The starting design was a 91-residue helical minibinder that lay with its third and fourth helices against a HicB-like antitoxin domain-containing protein from Chloroflexota.

Target sequence: MSKPFHVIRDSIVLEFRREPEGGYTVTVPALPGCLTYGESFEEAMSRIDDAIAGWLAVAKEEDFPILVGEAF

Starting binder sequence: SRRRRERARRQLRELARRLRAGEPLDADALLREAKRLRRQHEEDSGLAFAVYHALREGVKLLGAEGEGKSKRERNASAAHAIEAVVRRLAQ

Co-folded model of the target and the binder:
């Protein structure tokens, strides 16, 4: 079982986990449900930017709280 | 809410299983499931949103963002994303 590692980007903490079958999942702890997967570190890093943008767009449309600590 | 989170986790695991097994579950079908589960869990807005957004990411991985990959690879990628949220909901 691999341990997750963290990358800070634009003041956002990203949590990466290497999958046993290969590739990486990345989640954003401050944004519940914001995540993606890439077959390489670079792919996962690139895709999480789009996932964050999508998460924020939906949260704004739905009036979900964005404040850290109020999310799961 | 622990019971609701466990129910959501089981629902998500089943969708990931279907994707990995190659059962018919295309992007449109997964999006319909995302909307259905969002409504089903609406009394817990944080849970509903997390489930919805995770499945929307799965939809992207099955479709346009999976361009150039086989169906099996797209299914596996979507399953990985869904399984990651299952792990988060266990915390």
């Amino acid at each position: 079982m691999s341990k997750p590692f963290h990358v800070i980007r634009d003041s956002i903490v990203l949590e990466f986990r290497r999958e046993p079958e290969g590739g990486y999942t990345v989640t954003v702890p401050a944004l519940p449900g914001c995540l993606t997967y890439g077959e390489s570190f670079e792919e996962a890093m690139s895709r999480i930017d789009d996932a964050i943008a999508g998460w924020l767009a939906v949260a704004k449309e739905e009036d979900f709280p964005i404040l850290v600590g109020e999310a799961f | 809410s622990r019971r609701r989170r466990e129910r959501a986790r089981r629902q998500l695991r089943e969708l990931a299983r279907r994707l990995r097994a190659g059962e018919p579950l295309d992007a449109d079908a997964l999006l319909r499931e995302a909307k259905r589960l969002r409504r089903q869990h609406e009394e817990d807005s944080g849970l509903a949103f997390a489930v919805y957004h995770a499945l929307r990411e799965g939809v992207k991985l099955l479709g346009a963002e999976g361009e150039g990959k086989s169906k099996r690879e797209r299914n596996a990628s979507a399953a990985h994303a869904i399984e990651a949220v299952v792990r988060r909901l266990a915390q």

The binder's helix 3 ran from a nonpolar patch around the target's Trp55, Val58 and Phe64, past its Pro32 loop, to its Arg47. Helix 4 crossed the target strands bearing Glu15, Glu19, Thr25, Leu35 and Tyr37, while helix 2 and the loop after helix 3 added salt bridges. Every structure described here, and every gain, loss or lack of change, was computed rather than measured.

The first mutant had isoleucine in place of Leu61, a residue on the binder's helix 3 that rested against the target's Arg47. It underperformed the starting design in silico. The model could not place it reliably on the target, so there were no new contacts to read. Isoleucine is the same size as leucine but branches nearer the backbone, which may have suited the helix or its packing less well.

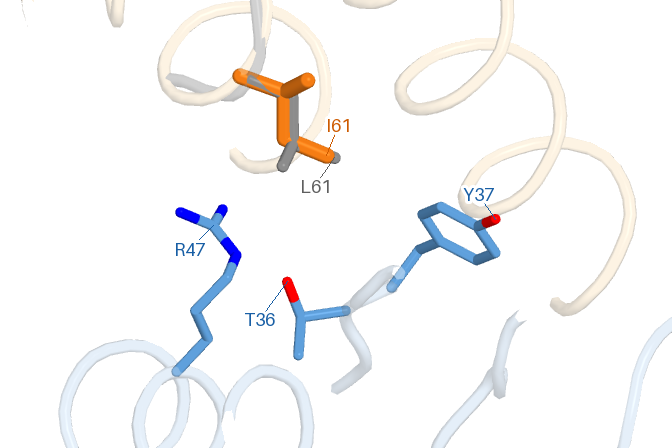
Isoleucine (orange) in place of Leu61 (gray), overlaid on the earlier design's pose, with the target's Thr36, Tyr37 and Arg47 in blue. In every panel, a dashed line is a polar contact in that particular model; the description keeps to bonds found in a majority of the models.

Next came tryptophan in place of Ser77, where helix 4 met the target's Tyr37. Predicted affinity was lower, and no dependable arrangement of the complex emerged. A plausible reading is that the helix passed too close to the strand here to admit a bulky indole ring.

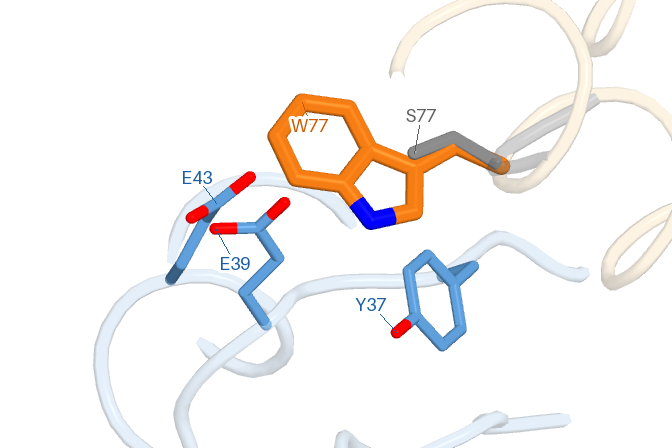
Tryptophan in place of Ser77, overlaid on the earlier design's pose beside the target's Tyr37, Glu39 and Glu43.

On helix 2, phenylalanine was tried in place of Arg38, which formed a salt bridge with the target's Glu62. This mutant was less likely to bind, by the model, and its position on the target was uncertain. An uncharged ring cannot pair with a carboxylate as arginine does, so the missing bridge was a likely cost.

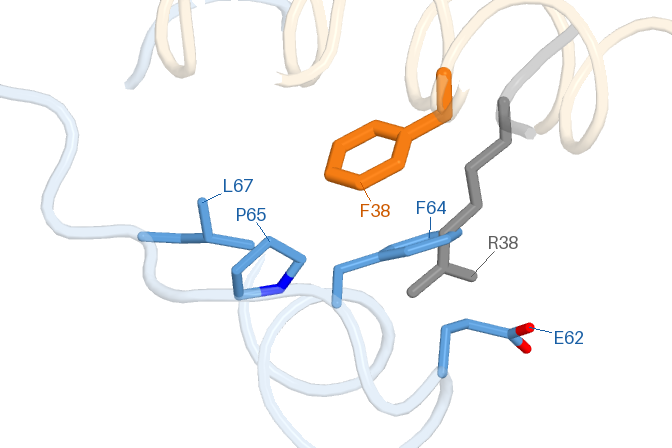
Phenylalanine in place of Arg38, with the target's Glu62, Phe64, Pro65 and Leu67.

Another mutant carried arginine in place of Val85, a helix 4 residue in contact with the target's Leu35. It was a poorer predicted binder, leaving the starting design as the running best. No trustworthy complex was obtained, but pressing a charged group against a nonpolar side chain would probably strip water from it with little in return.

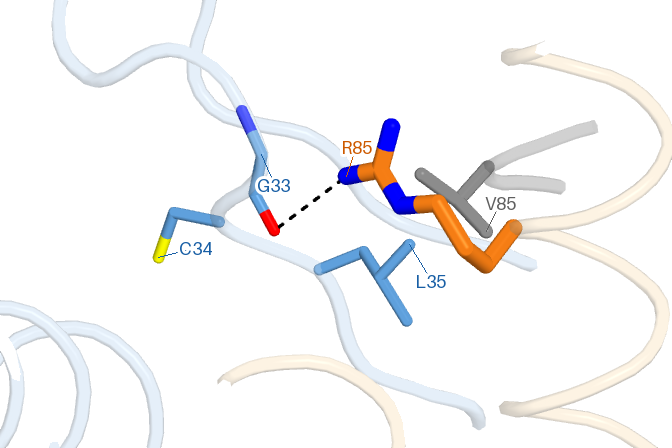
Arginine in place of Val85, near the target's Gly33, Cys34 and Leu35.

Phenylalanine was then put in place of His53 on helix 3. The histidine lay against the target's Gly33, Cys34 and Trp55 and made a hydrogen bond to the backbone of its Ala51. Predicted affinity was about the same, and the edit was not kept. The new ring retained the packing, lost the hydrogen bond and reached the target's Gly54 and Val58. Added nonpolar contact may have roughly offset the polar loss.

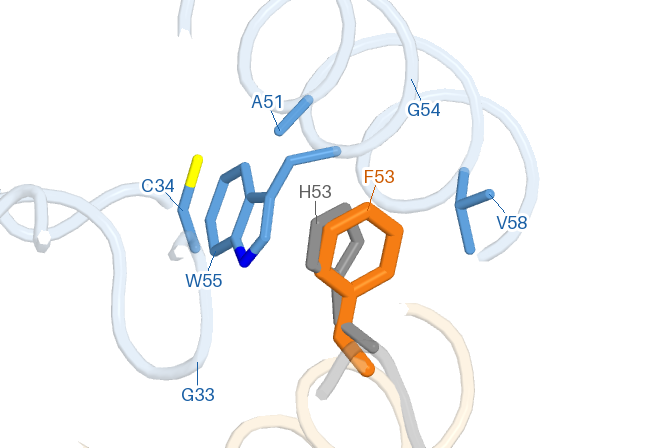
Phenylalanine in place of His53, among the target's Gly33, Cys34, Ala51, Gly54, Trp55 and Val58.

Near the start of helix 3, the next edit put arginine in place of Ser45, which only grazed the target's Phe64. The mutant outperformed the starting design in silico and became the running best. Arg45 lay against Phe64 and hydrogen-bonded to the backbone of the target's Glu62. Elsewhere, the binder's Ala54 met the target's Leu35, while its Glu65 lost a salt bridge to Arg47 and moved away from the like-charged Asp50. Arginine probably suited this spot because its long stem could cover a ring while its tip reached a backbone carbonyl.

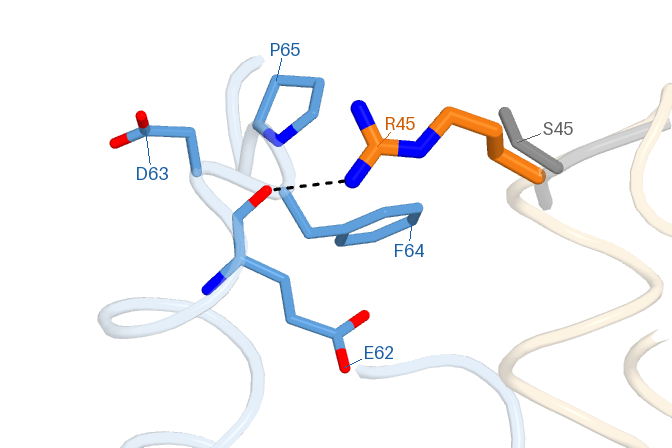
Arginine in place of Ser45, alongside the target's Glu62, Asp63, Phe64 and Pro65.

With Arg45 carried forward, arginine was tried in place of Gly46, its neighbour, which had only glancing contact with the target's Pro32 and Phe64. Predicted affinity was far higher, and this mutant took over as the running best. Arg46 settled against the target's Phe64 and its terminal Phe72, and the binder's Arg88 gained a hydrogen bond to the Phe72 backbone. The new side chain seemed to draw the target's tail into the interface. Replacing a flexible glycine may also have steadied helix 3.

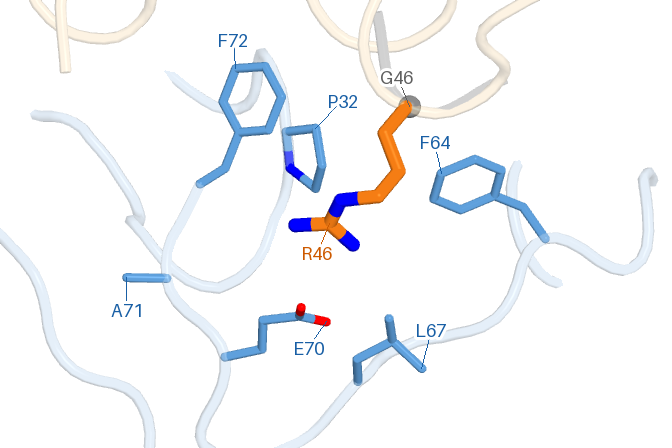
Arginine in place of Gly46, with the target's Pro32, Phe64, Leu67 and Phe72.

The following mutant had leucine in place of Arg88 on helix 4. Besides its backbone hydrogen bond, that arginine formed a salt bridge with the target's Glu15 and leaned on its Pro29 and Phe72. The edit was expected to hurt binding badly and was dropped. Leu88 merely brushed the target's Gly33. Although some contacts appeared elsewhere, the binder's Arg46, Ala84 and Val85 lost their packing against the target's Phe72, Thr25 and Leu35, respectively. A shorter, wholly nonpolar side chain here apparently unsettled the surrounding interface.

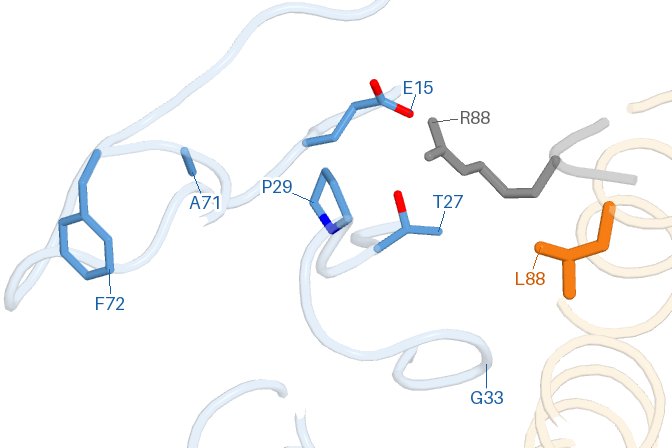
Leucine in place of Arg88, with the target's Glu15, Thr27, Pro29, Gly33 and Phe72.

In the loop after helix 3, glycine was put in place of Glu65. In the running best, this glutamate again had a salt bridge to the target's Arg47, along with a backbone hydrogen bond, but also sat near the target's Asp50. The model found the mutant about as likely to bind, and it was not adopted. Gly65 made no lasting contact, so the loss of an attraction and a repulsion together may have evened out.

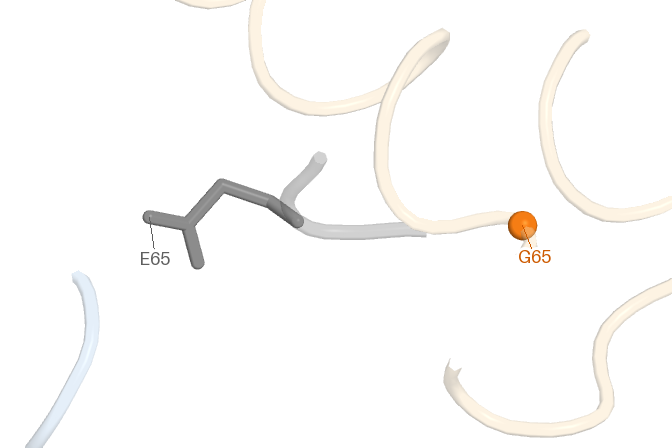
Glycine in place of Glu65, with the earlier binder overlaid on the new pose and no target residue near enough to draw.

Back on helix 3, alanine was tested in place of Phe49, whose ring nestled among the target's Trp55, Val58, Ala59 and Phe64. The result was a far poorer predicted binder than the running best. The model could not settle on how it would sit. A methyl group could cover little of that patch, which suggested that the ring had been a main hydrophobic anchor.

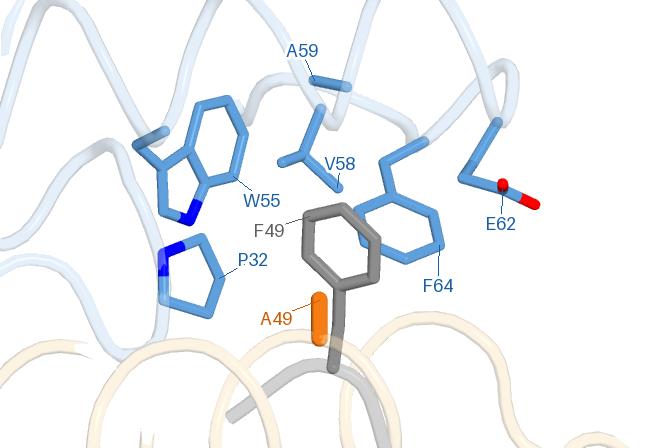
Alanine in place of Phe49, facing the target's Trp55, Val58, Ala59 and Phe64.

The next mutant had methionine in place of Val85, the helix 4 residue that touched the target's Leu35. It was more likely to bind, by the model, and became the running best, with Arg45 and Arg46 retained. Met85 kept Leu35 and extended to the target's Phe72, which no longer packed against the binder's Arg88. The binder's Ala81 also met the target's Thr36. Since arginine had fared worse here, length alone was unlikely to be the reason; the site seemed to favor reach combined with a nonpolar end.

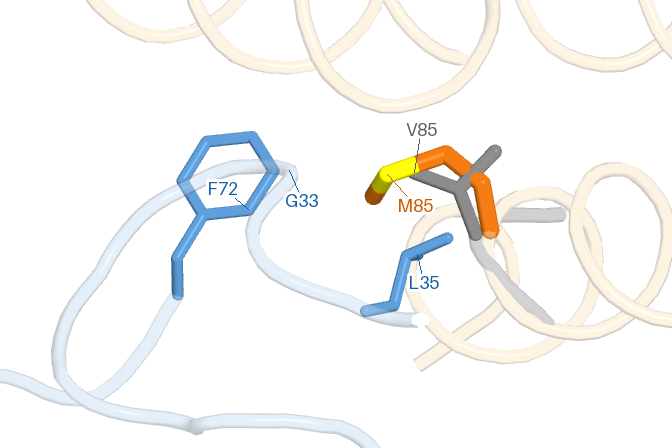
Methionine in place of Val85, beside the target's Gly33, Leu35 and Phe72.

On that background, glutamate was put in place of Arg88, which now touched the target's Thr27 and Pro29 while still bonding to Glu15 and the Phe72 backbone. Predicted affinity hardly moved, and arginine stayed. Glu88 only skimmed the target, but the binder's Arg5 picked up packing and a backbone hydrogen bond at Phe72, and its Arg46 bonded to the backbone of the target's Glu70. These gains may have compensated. With a charge reversal tolerated, the lost salt bridge alone could not explain the leucine result; polarity, or the way neighbours rearranged, probably mattered more.

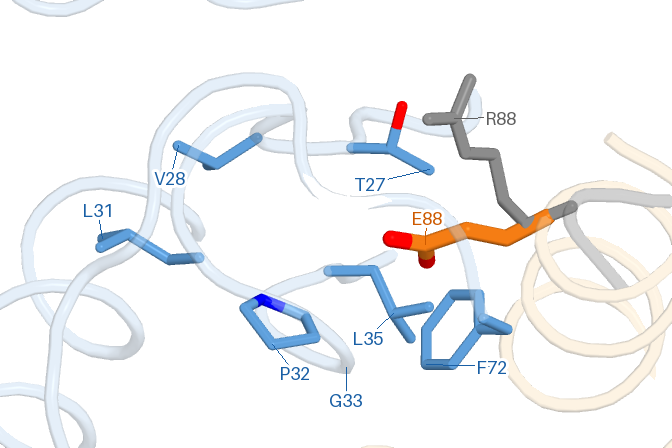
Glutamate in place of Arg88, with the target's Thr27, Val28, Gly33, Leu35 and Phe72.

Leucine was then tried in place of Arg45, the helix 3 residue that lay on the target's Phe64 and bonded to its Glu62 backbone. This mutant underperformed the running best in silico. Leu45 still touched Phe64 but could not make the hydrogen bond, and the binder's Arg46 lost its own contact with that ring. Arginine's advantage here therefore seemed to involve its polar tip as well as its stem.

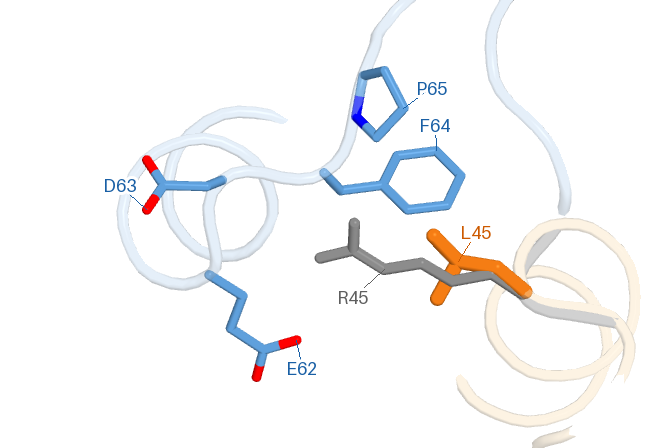
Leucine in place of Arg45, next to the target's Glu62, Asp63, Phe64 and Pro65.

Another edit put alanine in place of Leu61, at the end of helix 3 that rested on the target's Arg47. Predicted affinity was much lower. Ala61 had no stable contact with the target, and the binder's Ala81 came away from the target's Thr36. Taken with the isoleucine mutant, this suggested that both leucine's reach and its shape mattered for covering the hydrocarbon stem of Arg47.

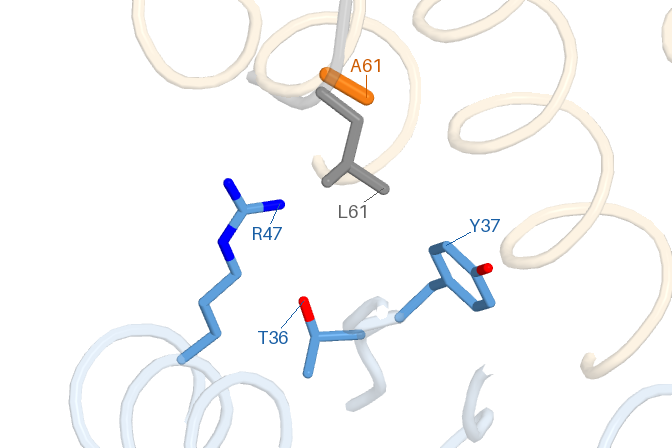
Alanine in place of Leu61, with the target's Thr36, Tyr37 and Arg47.

Asparagine was tested in place of Lys69, a loop residue that formed salt bridges with the target's Glu39 and Glu43 while lying near its positively charged Arg47. The edit was expected neither to help nor to hurt, and lysine was kept. Asn69 found no persistent partner. Salt bridges from a mobile loop often contribute little in water, and relief from the nearby like charge may have balanced their loss.

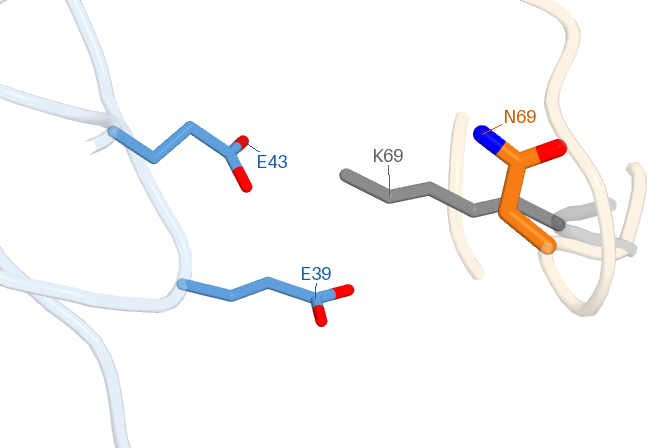
Asparagine in place of Lys69, with the target's Glu39 and Glu43.

On helix 4, leucine was put in place of Ala84, which sat against the target's Thr25. By the model, this mutant was far less likely to bind than the running best. Leu84 contacted the target's Tyr37 instead, while the binder's Ala81 and Arg46 lost their hold on the target's Thr36 and Phe64. The larger side chain probably did not fit between helix and sheet and shifted the binder, with effects reaching helix 3.

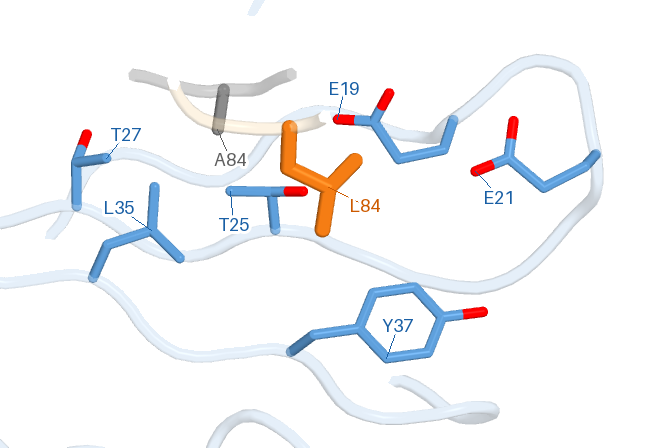
Leucine in place of Ala84, among the target's Glu19, Thr25, Thr27, Leu35 and Tyr37.

The best design overall combined arginine in place of Ser45, arginine in place of Gly46 and methionine in place of Val85. It was a far better predicted binder than the starting design, and its interface was modelled with confidence.

Final binder sequence: SRRRRERARRQLRELARRLRAGEPLDADALLREAKRLRRQHEEDRRLAFAVYHALREGVKLLGAEGEGKSKRERNASAAHAIEAMVRRLAQ

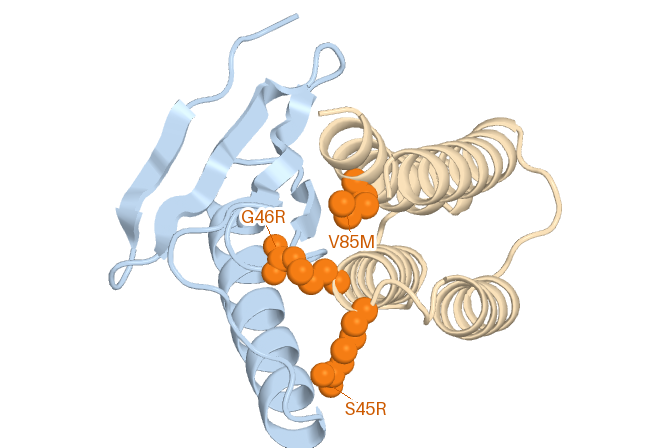
The whole final complex, with the target in pale blue, the binder in pale orange and the side chains that differ from the start as orange spheres.

The predictions favored a binder that covered this target's nonpolar surfaces and engaged its tail. On helix 3, that meant a large aromatic side chain at position 49 for the patch around the target's Trp55, leucine at 61 against its Arg47, and arginines at 45 and 46 to reach its Glu62 backbone, Phe64 and Phe72. Either histidine or phenylalanine served at 53. On helix 4, the model preferred small residues at 77 and 84, a long nonpolar one at 85, and a charged one of either sign over leucine at 88. The binder's Arg38 appeared worth keeping opposite the target's Glu62, whereas the loop charges at 65 and 69 were each dispensable. By these predictions, the things to avoid were trimming the hydrophobic anchors, adding bulk where helix 4 lay close to the sheet, placing a charge at 85, and exchanging the arginines at 38, 45 or 88 for nonpolar side chains.